The target was the toxin CcdB from Pseudomonadota, a member of a family known for poisoning DNA gyrase.

Target sequence: MLRRSGAERRCARKHVYPNPSKTSKAHYPYLVNIQSPLLTDLATRLVIPLGKRSAFGGQAMQGVTPEIAFDGEELLLLTPQISSVSEKHLKNPAGSLAHLRDQIVGALDLAITGI

The binder was a nanobody, numbered sequentially along its chain rather than by an antibody scheme.

Starting sequence: QVQLQESGGGLVQAGGSLRLSCAASEHTDSIVAVGWFRQAPGKEREFVAAIQFFGDRTYYADSVKGRFTISRDNAKRTQYLQMSSLKPEDTAVYYCAASELGLGPTSEEEYDYWGQGTQVTVSS

Backbone model:
């Protein structure tokens, strides 16, 4: 319905949310919503955790788990831990990684296809 | 509101098998993980098994690995816990649970909906 007027604004996606999980937030302080804007009517969102370097630095794989700077902290995009969460738990975004879209997509491509 | 209903509990001899079932009362597109917990008399409730819907990733407590299997039948909105090689220490009330947040599937506080529980008694 809003195809033409909404296309340019889709580039601002990749919102970062505080991790709502009380048990996992100690190691994964944030989640990145990577859901396509074409799927916003779904009740769930695809997310990738941003993990603390102190917890996951020894498991980093070049290209697959790139280092991401967010809110003054160096974190890892833990692409192999991609998950699904209910959209109702993703409130009040803390920021955006839209400027790193190509890097995020590249990490997903590498994790899925190996190329 | 999702309501969960367990079935399949009962009395069984050590070494035997049981299959627990958990049916959801209605569809909800927001459930992303389901699991089983158990509580023995005088003990705190503990994690048993879980399955995350994305990727069908499964998790098991060390005490049940190799003996219990969690699964889903999407068409029936039902999850199952197949229990084999049962031991007296498996005696407990078993609860099914469902989560809208799949990142901590082994922690009971991550689960939004709970069944009433079903008793499993393993005699020696």
């Amino acid at each position: 319905m809003l195809r033409r007027s909404g296309a340019e604004r889709r580039c601002a996606r990749k919102h970062v949310y505080p991790n709502p999980s009380k048990t996992s937030k100690a190691h994964y302080p944030y989640l990145v919503n990577i859901q396509s804007p074409l799927l916003t009517d779904l009740a769930t969102r695809l997310v990738i955790p941003l993990g603390k370097r102190s917890a996951f630095g020894g498991q980093a794989m070049q290209g697959v788990t790139p280092e991401i700077a967010f809110d003054g902290e160096e974190l890892l995009l833990l692409t192999p831990q991609i998950s699904s969460v209910s959209e109702k738990h993703l409130k009040n975004p803390a920021g955006s990684l839209a400027h790193l879209r190509d890097q995020i997509v590249g990490a997903l491509d590498l994790a899925i296809t190996g190329i | 509101q999702v309501q969960l209903q367990e079935s399949g509990g009962g009395l069984v001899q050590a070494g035997g098998s049981l299959r627990l079932s958990c049916a959801a009362s209605e569809h909800t597109d927001s459930i992303v993980a389901v699991g089983w917990f158990r509580q023995a008399p005088g003990k705190e409730r503990e994690f048993v098994a879980a399955i995350q819907f994305f990727g069908d990733r499964t998790y098991y407590a060390d005490s049940v690995k190799g003996r219990f299997t969690i699964s889903r039948d999407n068409a029936k909105r039902t999850q199952y816990l197949q229990m084999s090689s049962l031991k007296p220490e498996d005696t407990a009330v078993y609860y099914c649970a469902a989560s809208e947040l799949g990142l901590g599937p082994t922690s009971e506080e991550e689960y939004d909906y709970w069944g009433q529980g079903t008793q499993v008694t393993v005699s020696s």

The site on CcdB combined a polar loop around P20–T23, a stretch from P80 through a strand to the helical K88 and H89, and nearby strand residues L31, T44 and L46. The nanobody approached it with V32 in CDR1, F54 and R57 in CDR2, and much of CDR3. All structures and binding outcomes here were computed, not measured. Each candidate was built on the working design, the best so far, and compared with it.

The R57→K + S107→R candidate was predicted to perform worse than the working design. The binder's R57 had hydrogen-bonded to the backbone of target P80 and I82, while S107 rested against target T23. Lysine cannot spread hydrogen bonds as widely as arginine, and R107 added bulk, but without a reliable pose neither could be blamed.

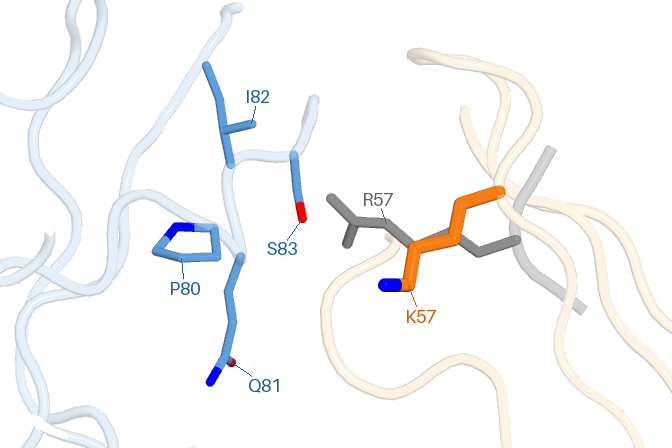
R57→K near target P80, Q81, I82 and S83, with the old side chain gray, the new one orange and target residues blue. Dashes in these pictures mark polar contacts in a single prediction; the description keeps to bonds found in a majority of the models.

With D29→Y + V32→Q + R57→T + E100→H, predicted recognition of the target was poorer. Binder D29 had only grazed CcdB, but V32 had packed against target T44, S84 and V85, and E100 had formed a salt bridge with target K88. That charge pair and the arginine's reach were removed together, and the complex could not be modelled with confidence.

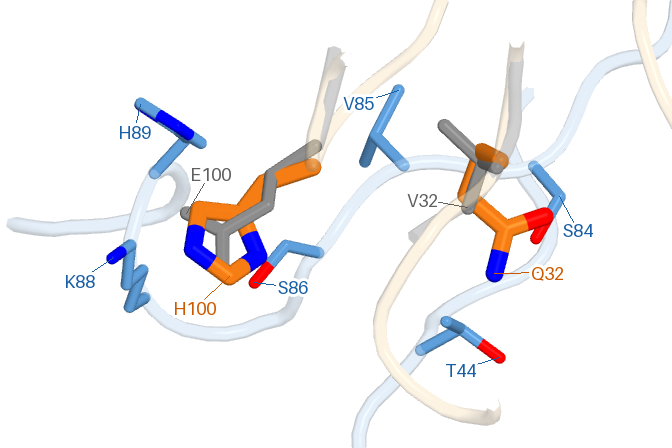
V32→Q + E100→H, laid onto the earlier pose, near target T44, S84–S86, K88 and H89.

For E110→Q, predicted affinity declined sharply. The binder's glutamate had hydrogen-bonded to target S21, T23 and the backbone of K22. Glutamine has almost the same shape but trades a charged oxygen for a neutral donor group. No dependable pose remained, suggesting that this loop favored the carboxylate itself.

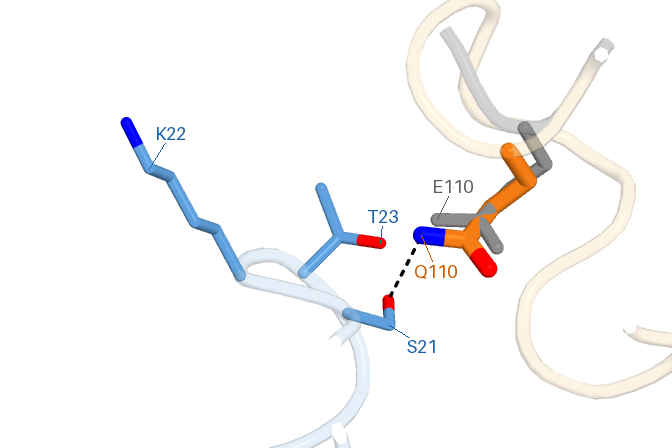
E110→Q beside target S21, K22 and T23.

E110→L loosened the modelled grip on the target, and its placement was uncertain. Leucine offers no hydrogen bonds to the hydroxyl and backbone groups that glutamate had engaged. The contacts did not explain why this loss was smaller than with glutamine.

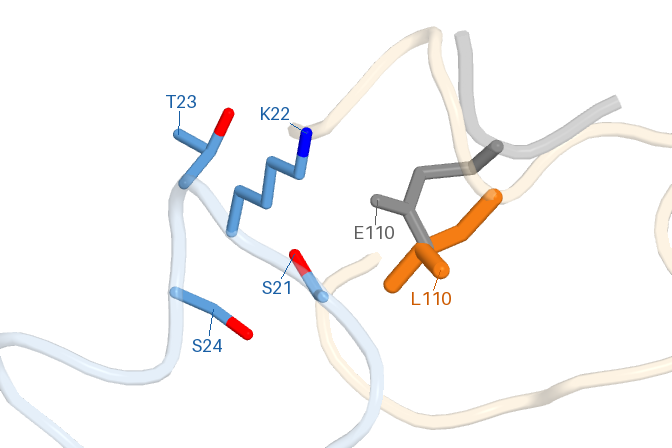
E110→L beside target S21–S24.

D29→R + S30→E + S107→L + E109→L impaired predicted binding. Binder D29 and S30 had brushed target A43 and T44, while S107 and E109 had leaned on target T23. Leucines may have suited that polar loop poorly, but the CDR1 charges changed too, and no trustworthy pose emerged to separate the effects.

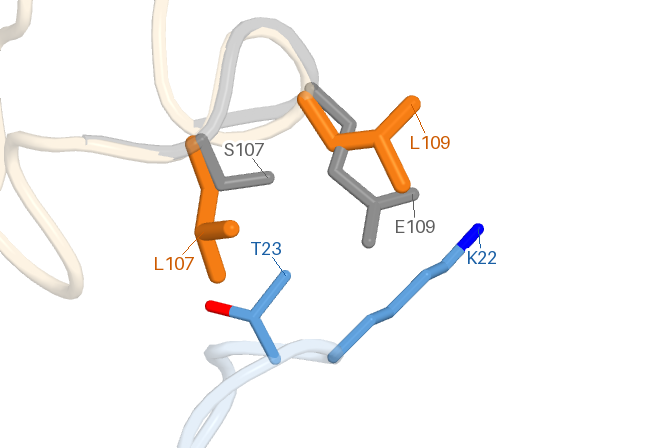
E109→L + S107→L, laid onto the earlier pose, near target K22 and T23.

The E100→T + L101→R candidate performed far worse in the prediction and found no convincing binding position. Threonine could not keep the salt bridge to target K88. Arginine put a positive charge where leucine had nestled against target P20, S21 and V85, a largely nonpolar patch. Either could have been costly.

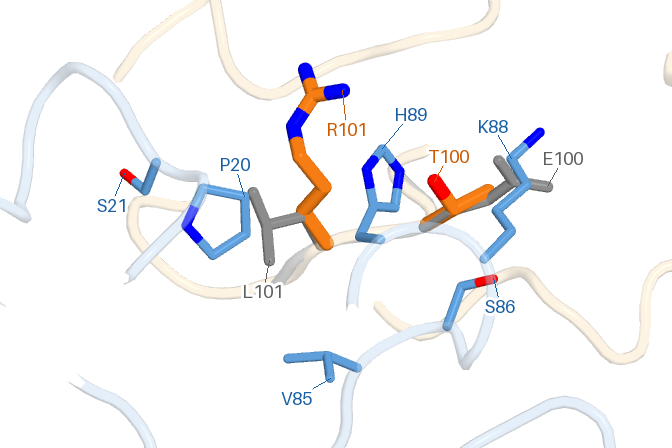
L101→R + E100→T, laid onto the earlier pose, near target P20, S21, V85, S86, K88 and H89.

For L103→A, the computed consequence was a large loss of binding. The binder's leucine had packed against target L31 and V85, which alanine's lone methyl group would struggle to reach. The pose became unreliable, consistent with this hydrophobic contact serving as an anchor.

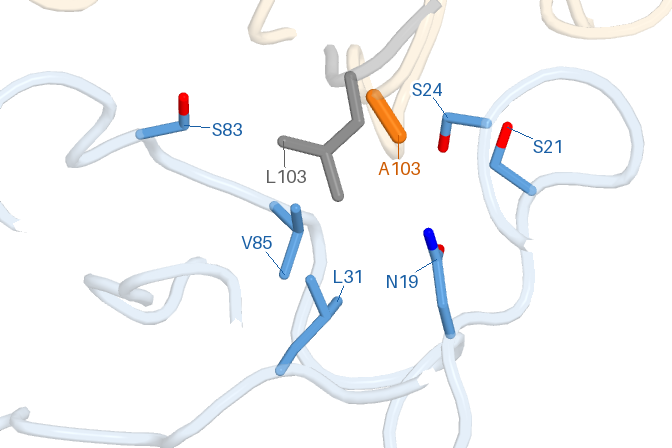
L103→A, laid onto the earlier pose, among target N19, S21, S24, L31, S83 and V85.

With L101→I, predicted recognition was better. Isoleucine kept the contacts with target P20 and S21 and exchanged V85 for H89, while the binder's neighboring E100 gained a hydrogen bond to H89. Branching closer to the backbone probably reseated this part of CDR3 without sacrificing hydrophobicity. This candidate became the working design.

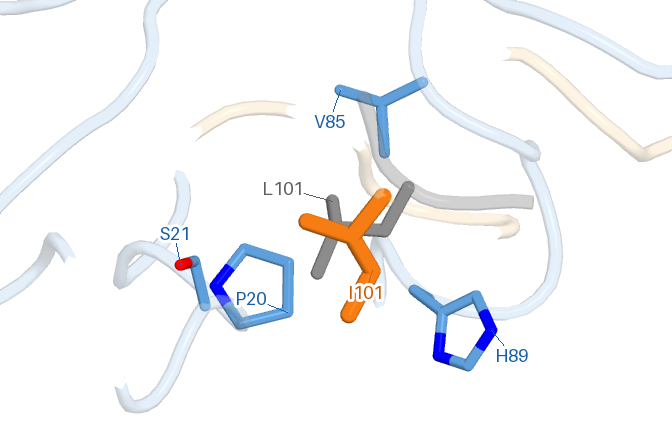
L101→I among target P20, S21, V85 and H89.

For F54→P, predicted affinity declined. The binder's phenyl ring had covered target L46, I82 and S83, whereas proline only skimmed S84. Binder V32 also lost target V85. New hydrogen bonds, from binder G102 to the S84 backbone and from E110 to the T23 backbone, apparently could not repay the lost packing.

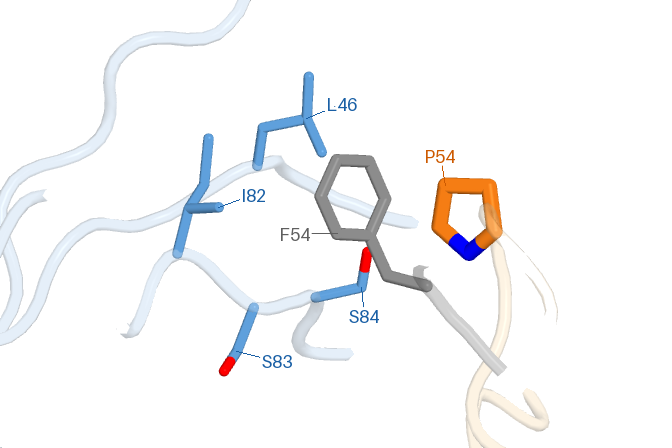
F54→P near target L46, I82, S83 and S84.

D29→R + E110→H greatly loosened the modelled grip and left the pose unresolved. Binder D29 had little contact to lose, whereas histidine replaced the carboxylate bonded to target S21 and T23. Earlier results made position 110 the likelier cause, although D29→R was never tested alone.

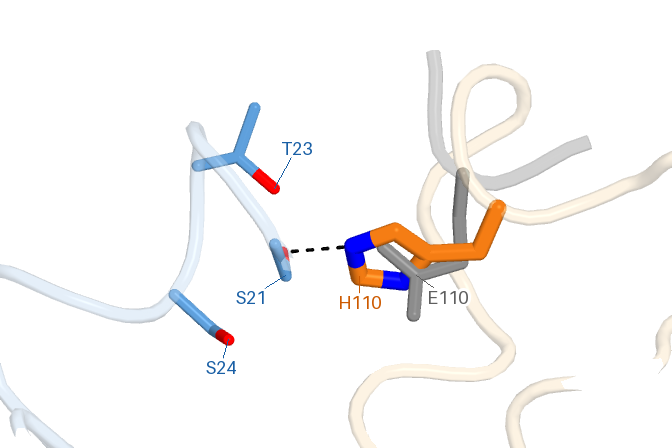
E110→H beside target S21, T23 and S24.

I101→T severely impaired predicted binding, with no credible pose. Threonine branches like isoleucine, but it is smaller and carries a hydroxyl. Branching alone thus seemed insufficient: target P20, S21 and H89 appeared to favor a fuller nonpolar side chain.

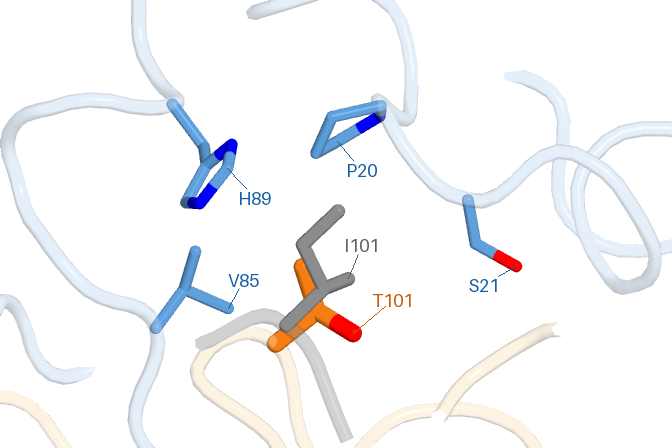
I101→T among target P20, S21, V85 and H89.

The E100→L + L103→M candidate was predicted to perform far worse than the working design. Leucine gave up glutamate's polar links to target K88 and H89, and methionine put a more flexible chain where leucine had met target L31 and V85. Its position on CcdB was uncertain, and the two effects could not be separated.

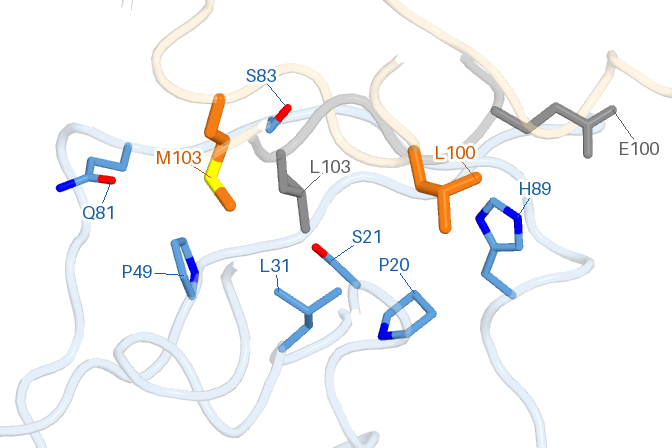
L103→M + E100→L near target P20, S21, L31, P49, Q81, S83 and H89.

For G55→L + D56→G, the computed consequence was a gain in binding. Neither binder position had touched CcdB steadily, and afterwards L55 only grazed target I82. So light a contact hardly explained the result; moving the glycine may have helped the CDR2 turn between F54 and R57. Both mutations were carried forward.

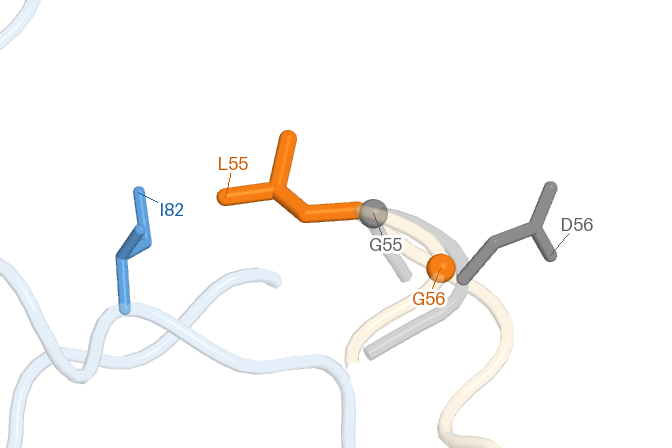
G55→L + D56→G near target I82.

With L55→F + R57→Q + I101→L + G104→L, predicted recognition was much poorer, and no firm pose was found. The binder lost the arginine that bonded to target P80 and I82 and lay against Q81, and position 101 reverted to leucine. Larger side chains also arrived near target I82 and, at 104, near S21 and T23, so crowding was another possible cause.

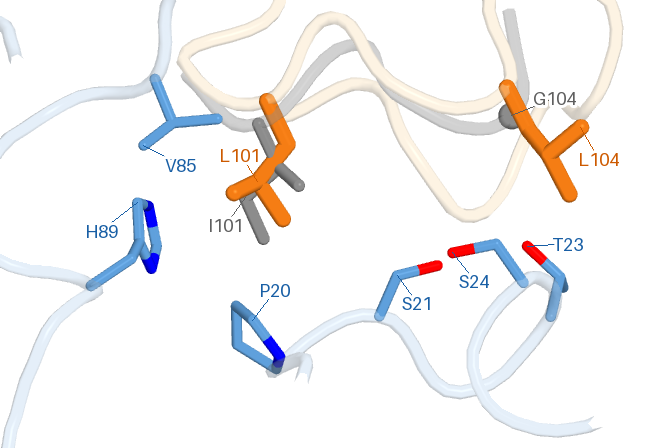
I101→L + G104→L near target P20, S21, T23, S24, V85 and H89.

For V32→R, predicted affinity fell steeply. Arginine kept valine's contacts with target T44, S84 and V85 and even added a hydrogen bond to S84, so the contacts did not explain the loss. Confining a long, charged side chain in a space suited to valine may have cost more than the bond returned.

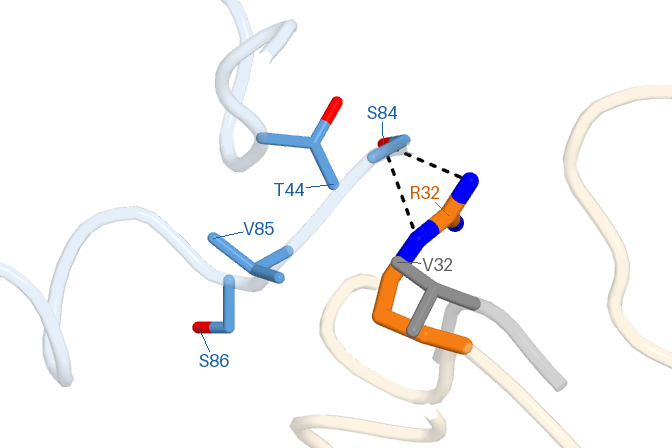
V32→R against target T44, S84, V85 and S86.

F54→W loosened the modelled grip considerably. Tryptophan still packed on target L46 and I82 but lacked phenylalanine's contact with S84. That small change seemed insufficient to explain the loss, though the larger ring may have fitted the patch awkwardly.

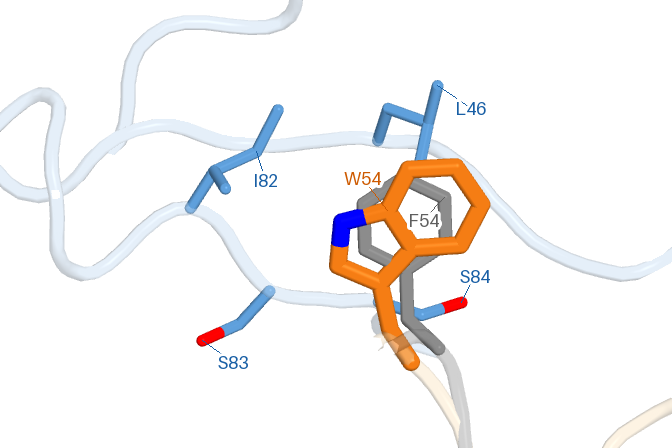
F54→W near target L46, I82, S83 and S84.

S30→G + R57→S + E100→L + I101→S strongly impaired predicted binding and yielded no reliable complex. Binder S30 had made only light contact, but the other mutations stripped away the groups that bonded to target P80 and I82, paired with K88 and packed on P20. No single loss could be held responsible.

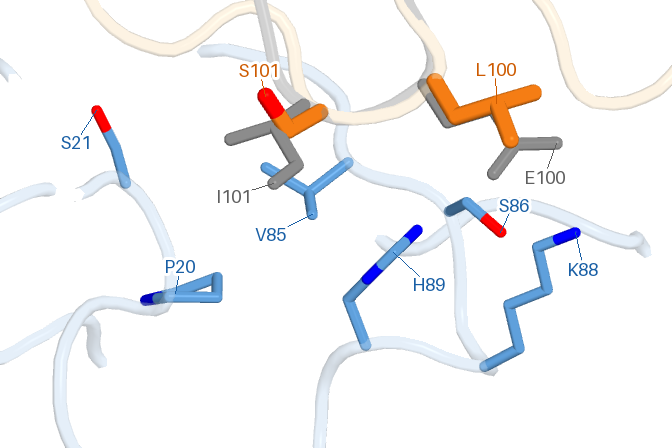
E100→L + I101→S, laid onto the earlier pose, near target P20, S21, V85, S86, K88 and H89.

The F54→M + G104→L candidate performed far worse in the prediction and could not be placed securely. Methionine kept hydrophobicity but lacked the flat ring that had lain on target L46 and I82. Leucine added bulk where glycine had skirted target S21 and T23. Neither mutation was tested separately.

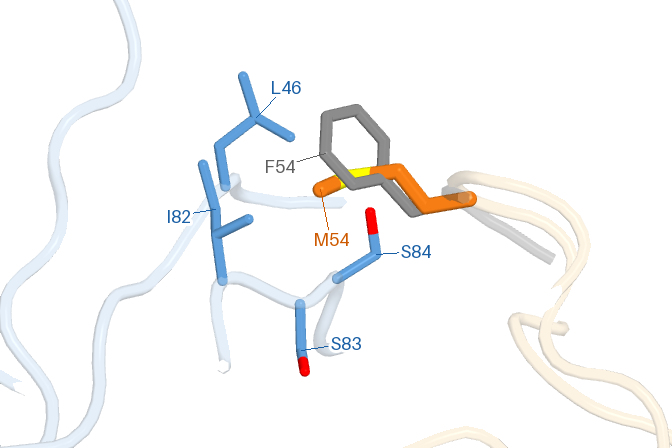
F54→M near target L46, I82, S83 and S84.

For T28→N + Q52→E + P105→V + E108→P, the computed consequence was a gain in binding. Of these binder positions, only Q52 had touched CcdB, faintly at S83, and none of the new residues made steady contact. Elsewhere, binder S30 gained a hydrogen bond to target S86, G102 paired backbones with S84, and L103 shifted onto S83, while V32 and L103 both left V85. Relocating a proline may have reshaped CDR3, but no mutation could be credited alone. All four were kept.

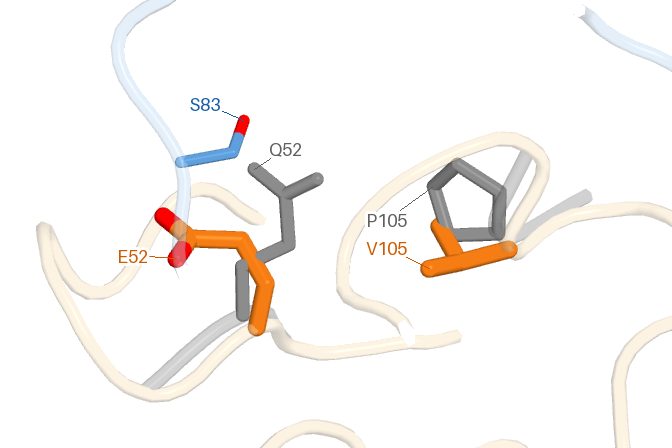
Q52→E + P105→V, shown with target S83.

That candidate was the overall best, carrying T28→N + Q52→E + G55→L + D56→G + L101→I + P105→V + E108→P. It was predicted to bind far better than the starting nanobody, with moderate confidence in the modelled interface.

Final sequence: QVQLQESGGGLVQAGGSLRLSCAASEHNDSIVAVGWFRQAPGKEREFVAAIEFFLGRTYYADSVKGRFTISRDNAKRTQYLQMSSLKPEDTAVYYCAASEIGLGVTSPEEYDYWGQGTQVTVSS

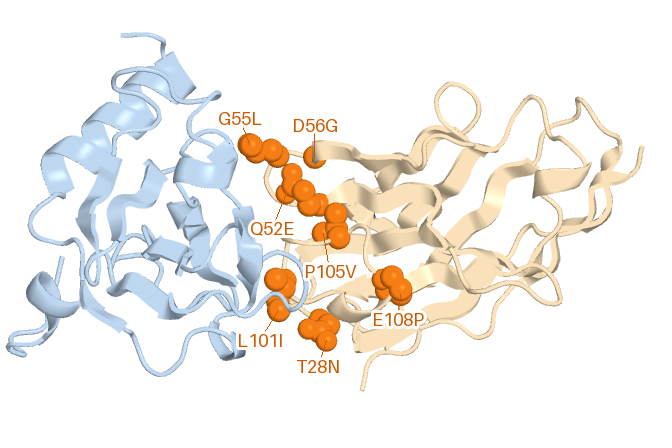
The whole final complex, with the target pale blue, the binder pale orange and side chains that differ from the start as orange spheres.

For this site on CcdB, the predictions favored well-fitted hydrophobic side chains on the binder: isoleucine at 101 against target P20, S21 and H89, leucine at 103 against L31, phenylalanine at 54 over L46 and I82, and a compact valine at 32 against T44 and S84. Among polar residues, glutamate at 110, facing the target's S21–T23 loop, had the clearest support. Binder E100, paired with target K88 and H89, and R57, bonded to the P80 and I82 backbone, also appeared worth keeping, although they were only ever changed alongside other positions. Backbone hydrogen bonds from binder E100 and G102 to target S86 and S84, with S30 also bonding to S86, secured the strand in the final model.

The predictions disfavored neutralizing binder position 110, shrinking 103, making 101 small and polar, putting arginine at 32, and replacing F54 with proline or tryptophan. They favored preserving the chemistry of these anchors, with gains coming from a subtle change of shape at 101 and from combined mutations at positions that had little or no contact with the target.